Designing a minibinder for a notothenioid pyrin domain

How can a small helical protein grip a surface that is part oily and part charged? This site, on a pyrin domain-containing protein from Notothenioidei fishes, sets exposed nonpolar side chains beside lysines, an arginine, glutamates and loop backbone. A binder must cover the former without stranding polar groups that were content in water.

Target sequence: MDKRKAVKRMLSNLTMPNFANFCDELVHRKKEPRVARNRVEGKSFLEITEVLISTYNETGAVEVAAEVLNEIECNKEAAQLCKTSGAVGCGIHS

Starting binder, 91 residues: SLRRRRYLRLMQRYLRRAERLYRRGADPREVEEALRTLYRYARRWMEEYLDEEDRLASFSGEEREERAREERAFVRAYRGYFRLARAVAAR

Computed backbone of the complex, before any changes:
Amino acid sequence: MDKRKAVKRMLSNLTMPNFANFCDELVHRKKEPRVARNRVEGKSFLEITEVLISTYNETGAVEVAAEVLNEIECNKEAAQLCKTSGAVGCGIHS
Amino acid sequence: SLRRRRYLRLMQRYLRRAERLYRRGADPREVEEALRTLYRYARRWMEEYLDEEDRLASFSGEEREERAREERAFVRAYRGYFRLARAVAAR
Repeated sequence: MDKRKAVKRMLSNLTMPNFANFCDELVHRKKEPRVARNRVEGKSFLEITEVLISTYNETGAVEVAAEVLNEIECNKEAAQLCKTSGAVGCGIHS
Repeated sequence: SLRRRRYLRLMQRYLRRAERLYRRGADPREVEEALRTLYRYARRWMEEYLDEEDRLASFSGEEREERAREERAFVRAYRGYFRLARAVAAR
């Protein structure tokens, strides 16, 4: 599955509370580049996917999404994302 | 697809129901139930939308245009959902 589709699928499978937590954690990351709150506020899973890719490129989007998922205790979802995206080493740091 | 279209229509229906309940000052639990139902159909729409990606090469121009129109409508409906959910939480 390509990386863009894998990120979209991952976000679509989150519960509403987990999706909200994902977006909040993404905005609160300290590591540059940062995502401003206005880029995620009220945005659907389709738009958040494009924010991740435009900010971090496709490979970086998978890596950052997995990190955010682990930060919000969605470890199974992070592992699944790495698996479906074909990202080697993505789960090593979690 | 007919399922994707049906799920979007149901999502929009429950958004309008939640909005009406909210405007009438209904019990917040009724508004929240309508929003939960809305989100259930939103997720079903998302599943159908993503499953289609494996078949996009077989879509006619008309099918691709309908999919694009629904994508925009979904984004608008999701924004309505977010605004209403926030208004309910602030009450």

All structures and binding effects here are computed, and none has been tested experimentally. The binder meets the target through its second and third helices. Each mutant is built on the running best and compared with it. Residues belong to the binder unless marked as the target's.

1. Glu53, on helix 2, lies against target Lys5 and forms a salt bridge with target Lys8. What does glutamate 53 to lysine do? Predicted affinity falls sharply. Lys53 sits near target Lys8, so repulsion probably replaces attraction.

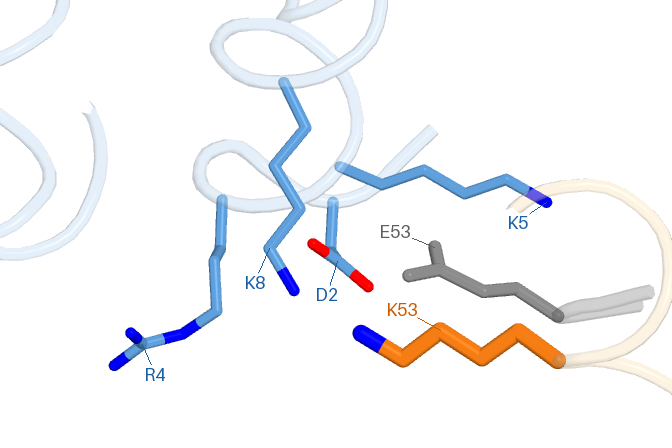
Glutamate 53 to lysine near target Lys5 and Lys8, with the old side chain gray, the new one orange and target residues blue. Dashes in these pictures mark polar contacts in a single prediction; a bond that most other predictions lack is treated as absent in the text.

2. Arg86, on helix 3, pairs with target Glu41. How does arginine 86 to leucine fare? Predicted affinity hardly moves, and the starting design stays. Leu86 makes no lasting contact, which suggests that the salt bridge adds little, as is common for charges exposed to water.

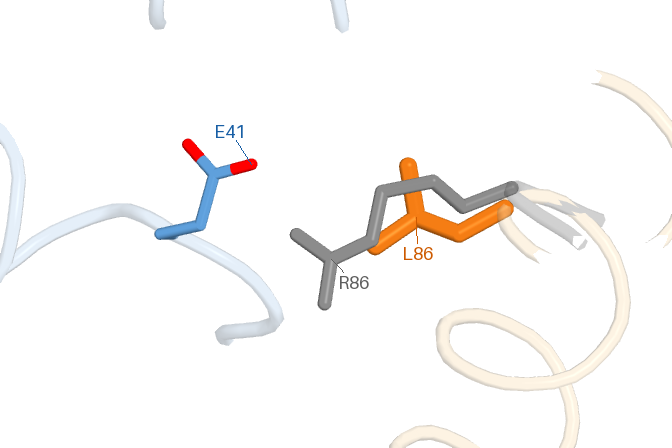
Arginine 86 to leucine beside target Glu41.

3. What about glutamate 53 to aspartate, at the position that touches target Lys5 and pairs with target Lys8? This mutant is predicted to bind far worse. Asp53 still touches Lys5 but loses the salt bridge. Aspartate is one carbon shorter, so reach seems to matter as well as charge.

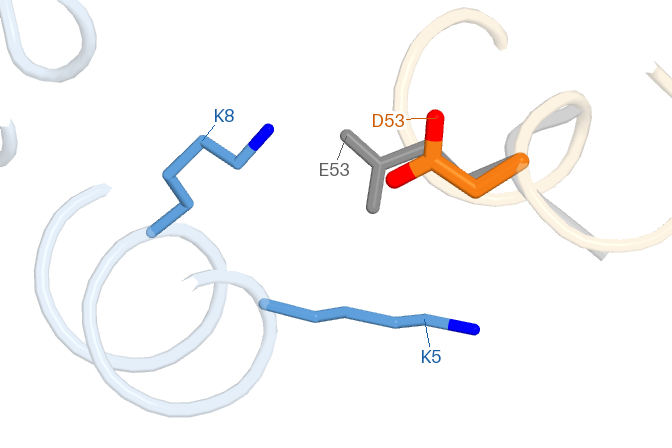
Glutamate 53 to aspartate with target Lys5 and Lys8.

4. Tyr49 and Glu71 rest on target Leu46, while Asp51 and Asp54 pair with target Arg9 and Lys5. What follows from tyrosine 49 to arginine, aspartate 51 to threonine, aspartate 54 to asparagine and glutamate 71 to arginine? The set is expected to reduce affinity greatly, and no reliable binding arrangement emerges. Removing acids and adding arginines may be a poor match for this positive surface, though no single mutation can be blamed.

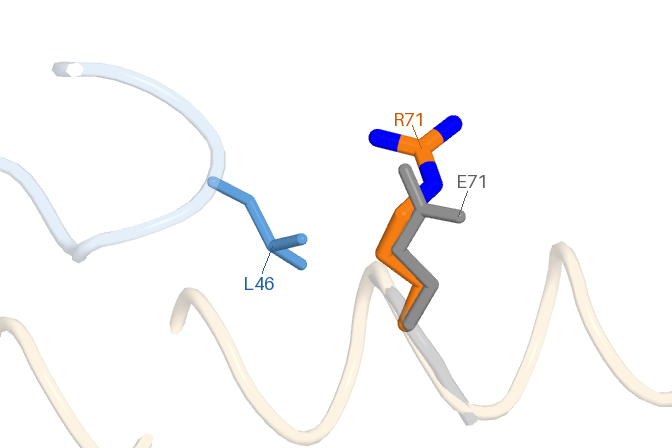
Glutamate 71 to arginine near target Leu46, with the mutant overlaid on the earlier pose.

5. Leu50 touches target Lys8, Arg9 and Phe45, and Glu53 pairs with Lys8. Phe82 covers target Glu41 and Gly42, and Arg86 pairs with Glu41. What happens with leucine 50 to phenylalanine, glutamate 53 to glycine, phenylalanine 82 to tyrosine and arginine 86 to lysine? Predicted affinity falls. Phe50 also reaches target Ser12, Gly53 makes a backbone hydrogen bond to target Lys5, Tyr82 hydrogen-bonds to Glu41, and Lys86 keeps its pairing. The salt bridges from positions 51 and 53 disappear, however, which may outweigh those gains.

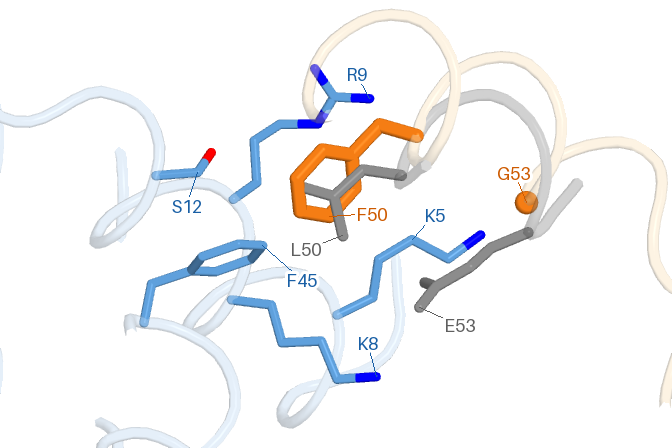
Leucine 50 to phenylalanine and glutamate 53 to glycine among target Lys5, Lys8, Arg9, Ser12 and Phe45.

6. Met46 lies on target Ser12 and Phe45, and Phe82 on target Glu41 and Gly42, while Tyr41 and the loop residue Ser58 have no regular partner. How do tyrosine 41 to histidine, methionine 46 to valine, serine 58 to asparagine and phenylalanine 82 to tyrosine fare? They are expected to enhance affinity, and this mutant becomes the running best. Val46 keeps methionine's partners, Tyr82 adds a hydrogen bond to Glu41, and His41 and Asn58 stay clear of the target. Tyr39 and Arg43 now reach target Phe45 as Leu50 leaves it. The smaller valine may let its neighbors settle closer, but its contribution is not isolated.

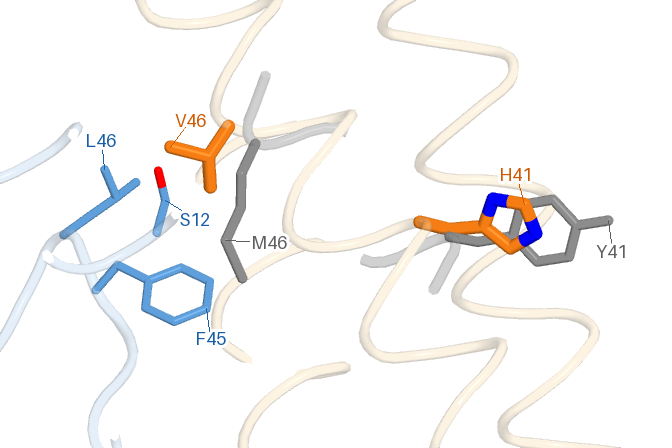
Methionine 46 to valine and tyrosine 41 to histidine, with target Ser12, Phe45 and Leu46.

7. Arg36 and Tyr81 contact target Met16, Glu47 grazes target Arg9, and Glu53 pairs with target Lys8. What comes of arginine 36 to glutamine, glutamate 47 to glutamine, glutamate 53 to isoleucine and tyrosine 81 to aspartate? By the model, binding is far less likely. Gln47 still grazes Arg9, but Ile53 cannot form a salt bridge, Gln36 leaves Met16 and Asp81 only brushes it. Given the single mutants at 53, losing that glutamate is a plausible cause.

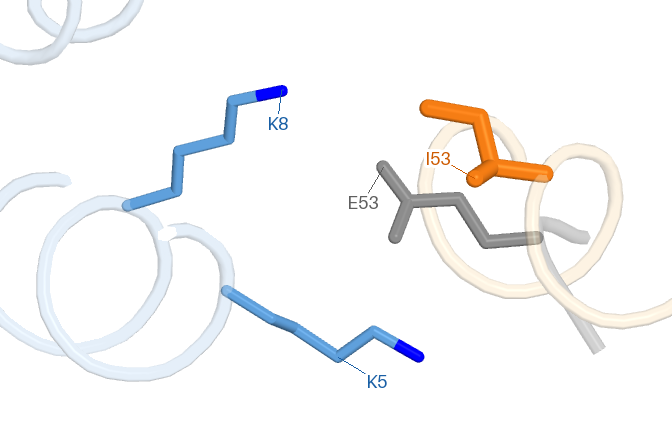
Glutamate 53 to isoleucine beside target Lys5 and Lys8.

8. Tyr78, on helix 3, lies against target Phe19 and the target loop of Gly42, Lys43 and Ser44. What does tyrosine 78 to phenylalanine do? Predicted affinity rises, and the mutation is carried forward. The ring gives up Gly42 and gains target Phe45, probably fitting this nonpolar spot better without a hydroxyl. Elsewhere, Glu53 now pairs with target Lys5, and Asp54 with target Arg9.

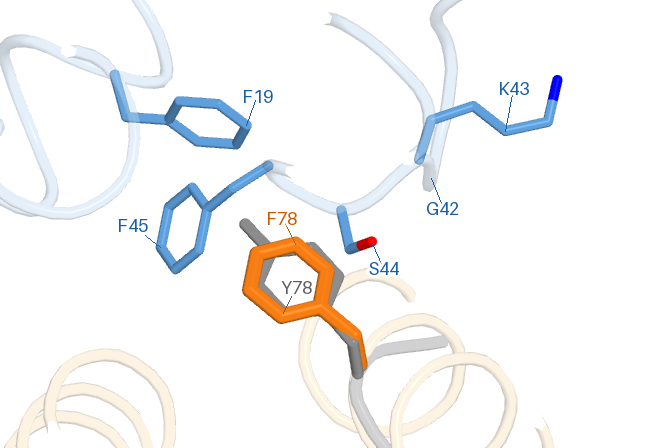
Tyrosine 78 to phenylalanine among target Phe19, Gly42, Lys43, Ser44 and Phe45.

9. With Phe78 touching target Phe19, Lys43, Ser44 and Phe45, what is the effect of phenylalanine 78 to glutamine? It is expected to hurt badly, and the model finds no convincing placement for the binder. A flexible, polar amide is probably a poor substitute for a flat ring against the target's phenylalanines.

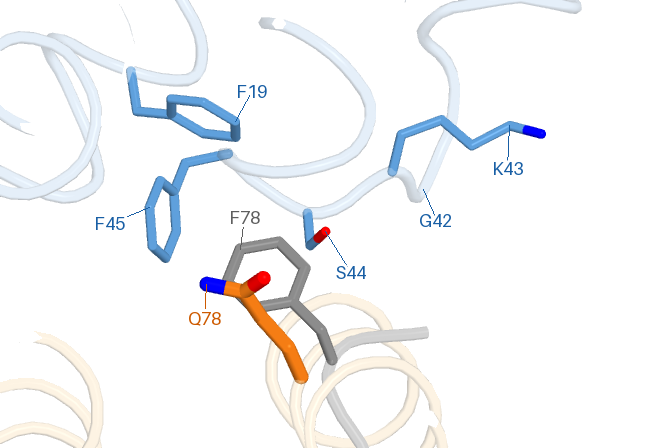
Phenylalanine 78 to glutamine, with target Phe19, Ser44 and Phe45.

10. Arg43 touches target Phe45 and hydrogen-bonds to the backbone of target Ser12 and Asn13. Glu53 and Asp54 pair with target Lys5, Asp54 also with target Arg9, and Tyr81 touches target Met16. How do arginine 43 to leucine, glutamate 53 to aspartate, aspartate 54 to glutamate and tyrosine 81 to phenylalanine fare? Predicted affinity drops steeply. Asp53 and Phe81 keep their partners, but Glu54 loses its salt bridges, and Leu43 lies on Ser12 and Phe45 without hydrogen bonds. Either loss could contribute, and aspartate 53 was already costly alone.

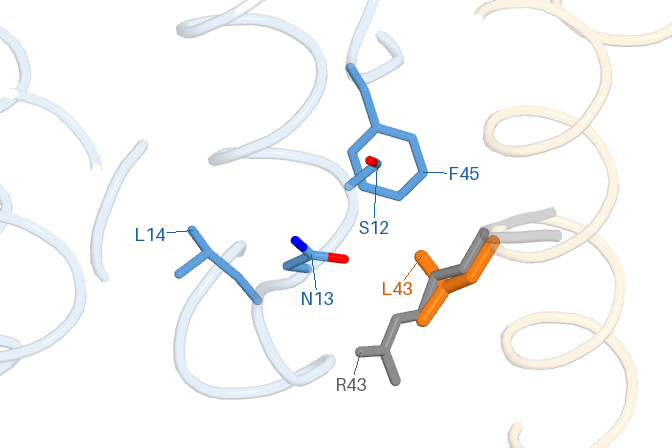
Arginine 43 to leucine near target Ser12, Asn13, Leu14 and Phe45.

11. Phe78 sits against target Phe19 and Phe45, and Tyr81 against target Met16. What about phenylalanine 78 to histidine with tyrosine 81 to phenylalanine? The pair is predicted to bind much worse. Phe81 keeps its contact, and His78 gains a hydrogen bond to the Phe45 backbone while losing target Lys43. As with glutamine, polarity at 78 is the likelier problem.

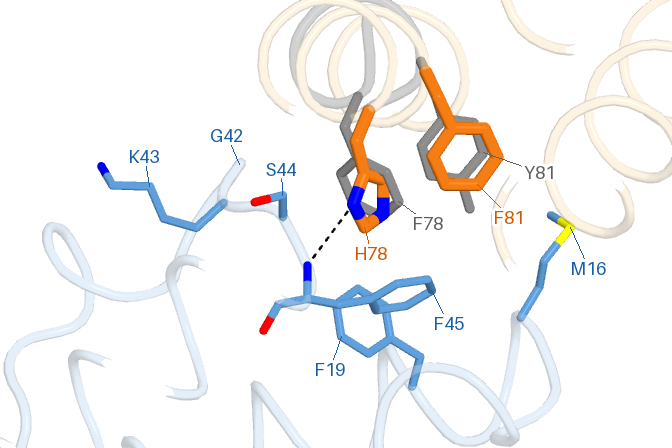
Phenylalanine 78 to histidine and tyrosine 81 to phenylalanine, with target Met16, Phe19 and Phe45.

12. Glu47 grazes target Arg9, and Leu50 lies along target Lys5, Lys8 and Arg9. Glu71 touches target Leu46, and Phe74 covers target Ser44 and Phe45. What results from glutamate 47 to alanine, leucine 50 to methionine, glutamate 71 to aspartate and phenylalanine 74 to isoleucine? The combination is expected to reduce affinity severely. Ala47 and Asp71 lose touch, Met50 loses Lys5, and Ile74 merely brushes Leu46. Tyr39 also leaves Phe45, so thinner cover around that ring may be responsible.

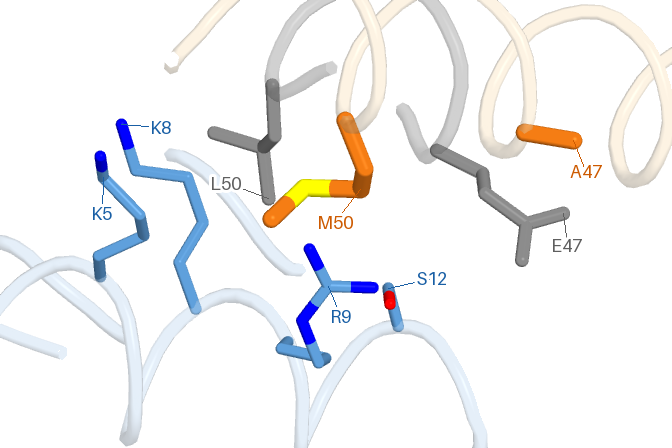
Leucine 50 to methionine and glutamate 47 to alanine near target Lys5, Lys8, Arg9 and Ser12.

13. Glu71 rests on target Leu46, and Phe78 on target Phe19 and Phe45. How does glutamate 71 to lysine combine with phenylalanine 78 to histidine? The mutant is far less likely to bind, by the model, which yields no dependable complex. Histidine is again suspect, and the charge reversal may add to the damage.

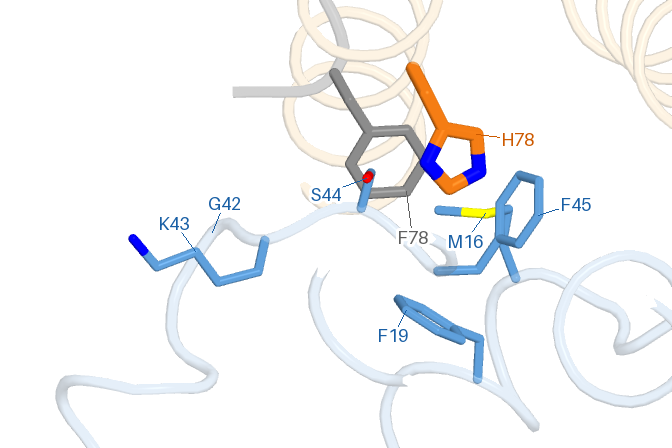
Phenylalanine 78 to histidine, with target Met16, Phe19 and Phe45.

14. Leu35, on helix 2, only brushes target Met16, while Arg43 touches target Phe45 and bonds to the backbone of target Ser12 and Asn13. What do leucine 35 to isoleucine and arginine 43 to glutamine do? They are expected to help, and both join the running best. Ile35 settles against Met16, and Gln43 hydrogen-bonds to the backbone of target Ser12 and Leu14 while still touching Phe45. The gain could come from closer packing, from a neutral donor near a positive surface, or from both.

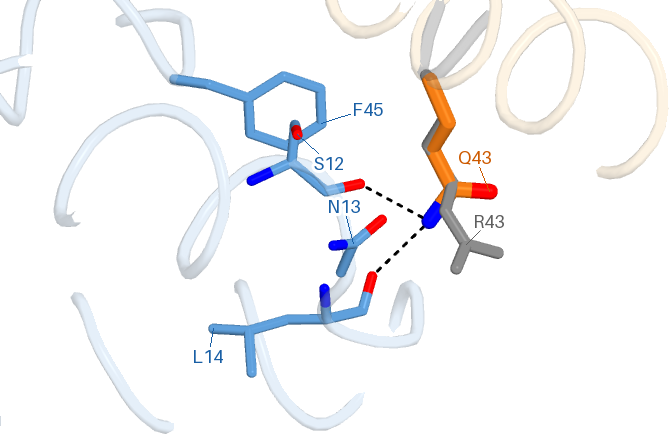
Arginine 43 to glutamine beside target Ser12, Asn13, Leu14 and Phe45.

15. Tyr39 bonds to the target Leu14 backbone and touches target Thr15, Met16 and Phe45. Phe74 and Phe78 both meet target Ser44 and Phe45, and Val75 meets target Glu47. What happens with tyrosine 39 to leucine, phenylalanine 74 to tryptophan, valine 75 to asparagine and phenylalanine 78 to tryptophan? This mutant is predicted to bind worse. Trp74 keeps its partners and Asn75 adds a hydrogen bond to Ser44, but Leu39 retains only Met16, and Trp78 leaves target Phe19 and Phe45. Gln43 loses its backbone bonds too, perhaps because the larger rings disturb the fit.

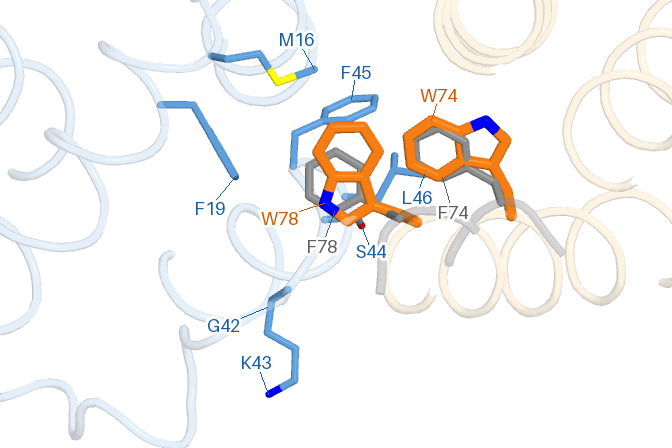
Phenylalanines 74 and 78 to tryptophan, with target Met16, Phe19, Ser44 and Phe45.

16. Glu47 just reaches target Arg9, and Tyr49 now has no regular partner. How do glutamate 47 to histidine and tyrosine 49 to leucine fare? Predicted affinity is essentially unchanged, and neither is kept. His47 hydrogen-bonds to target Ser12 and Asn13, and Leu49 grazes target Leu46. The new bonds may simply replace ones made with water.

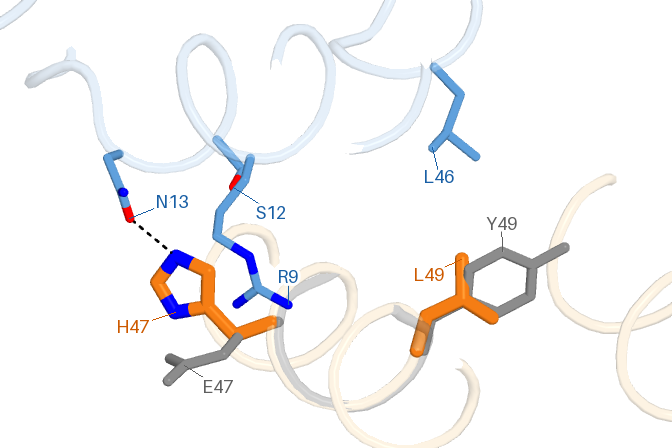
Glutamate 47 to histidine and tyrosine 49 to leucine, with target Arg9, Ser12, Asn13 and Leu46.

17. Gln43 bonds to the backbone of target Ser12 and Leu14, Glu71 touches target Leu46, Phe74 covers target Ser44 and Phe45, and Arg79 pairs with target Glu47 beside target Lys43. What follows from glutamine 43 to methionine, glutamate 71 to lysine, phenylalanine 74 to glutamine and arginine 79 to aspartate? Predicted affinity plunges, with no trustworthy bound structure. Losing a hydrogen-bond donor and a ring while reversing two charges leaves several possible causes.

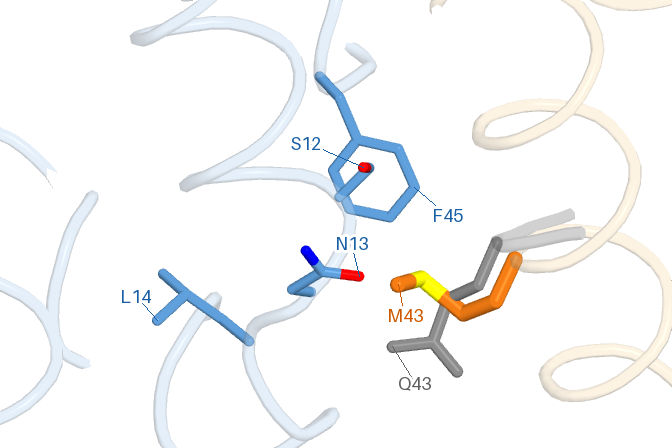
Glutamine 43 to methionine near target Ser12, Leu14 and Phe45, with the mutant overlaid on the earlier pose.

18. Tyr81 touches target Met16, whereas Leu38, Glu62 and Ala85 make no lasting contact. What comes of leucine 38 to alanine, glutamate 62 to alanine, tyrosine 81 to methionine and alanine 85 to valine? The mutant is predicted to bind about as well, and the running best stands. None of the new residues holds the target, so Tyr81's contact appears dispensable.

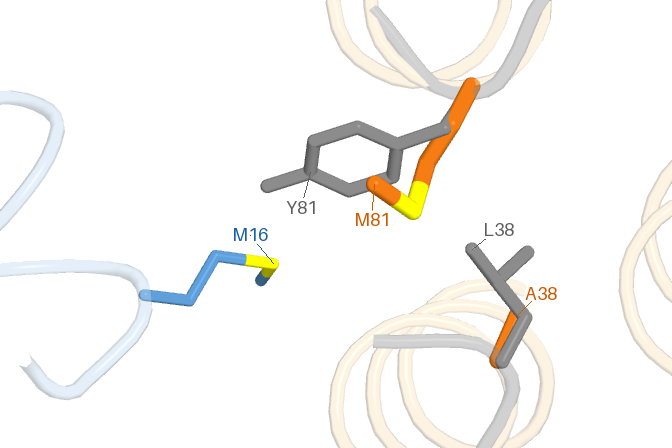
Tyrosine 81 to methionine and leucine 38 to alanine, with target Met16.

19. Ala42 grazes target Phe45, Asp54 pairs with target Lys5 and Arg9, Glu71 touches target Leu46, and Tyr81 touches target Met16. How do alanine 42 to arginine, aspartate 54 to glycine, glutamate 71 to aspartate and tyrosine 81 to phenylalanine fare? They are expected to hurt greatly. Arg42 bonds to the target Ser12 backbone and Phe81 stays on Met16, but the binder shifts, losing the salt bridges at 54, the contact at 71 and Tyr39's backbone bond. Arginine may be too bulky for alanine's space, though it is not tried alone.

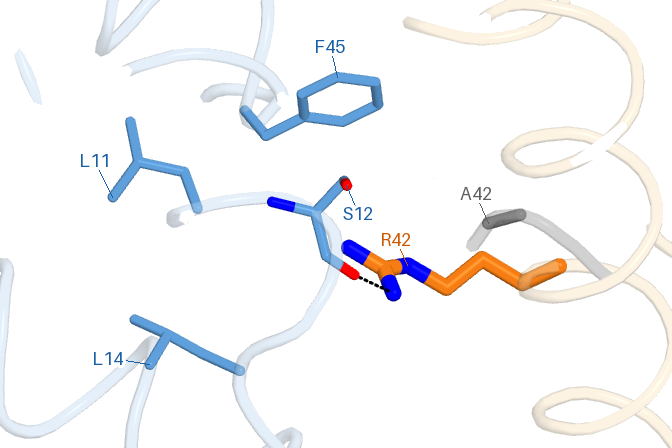
Alanine 42 to arginine among target Leu11, Ser12, Leu14 and Phe45.

The best design overall is mutant 14, which also carries the mutations of mutants 6 and 8. It is predicted to bind far better than the start, with a confidently modeled interface.

Final binder: SLRRRRYLRLMQRYLRRAERLYRRGADPREVEEAIRTLYRHAQRWVEEYLDEEDRLANFSGEEREERAREERAFVRAFRGYYRLARAVAAR

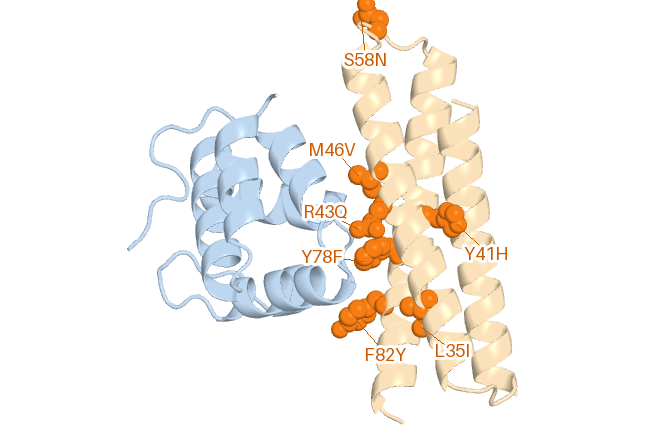
The final complex, with the target pale blue, the binder pale orange and side chains that differ from the start as orange spheres.

What does this target want? The predictions favor close, largely nonpolar cover around target Phe45, supplied by Tyr39, Val46, Phe74 and Phe78, with Ile35 on target Met16 and Trp45 on target Leu46. The clearest evidence is at 78, where phenylalanine outperforms tyrosine and glutamine is very costly. Tyr39 and Gln43 provide hydrogen-bond donors for the nearby target backbone.

Facing target Lys5, Lys8 and Arg9, the predictions favor acids around Leu50, above all glutamate at 53, with aspartates at 51 and 54. Glu71 also looks worth keeping, although it is only ever changed alongside other residues. Positions 47, 49, 81 and 86 appear more forgiving. The changes to avoid, by the model, are shortening or reversing the acid at 53, putting glutamine or histidine at 78, and probably crowding the rings around target Phe45 with larger side chains.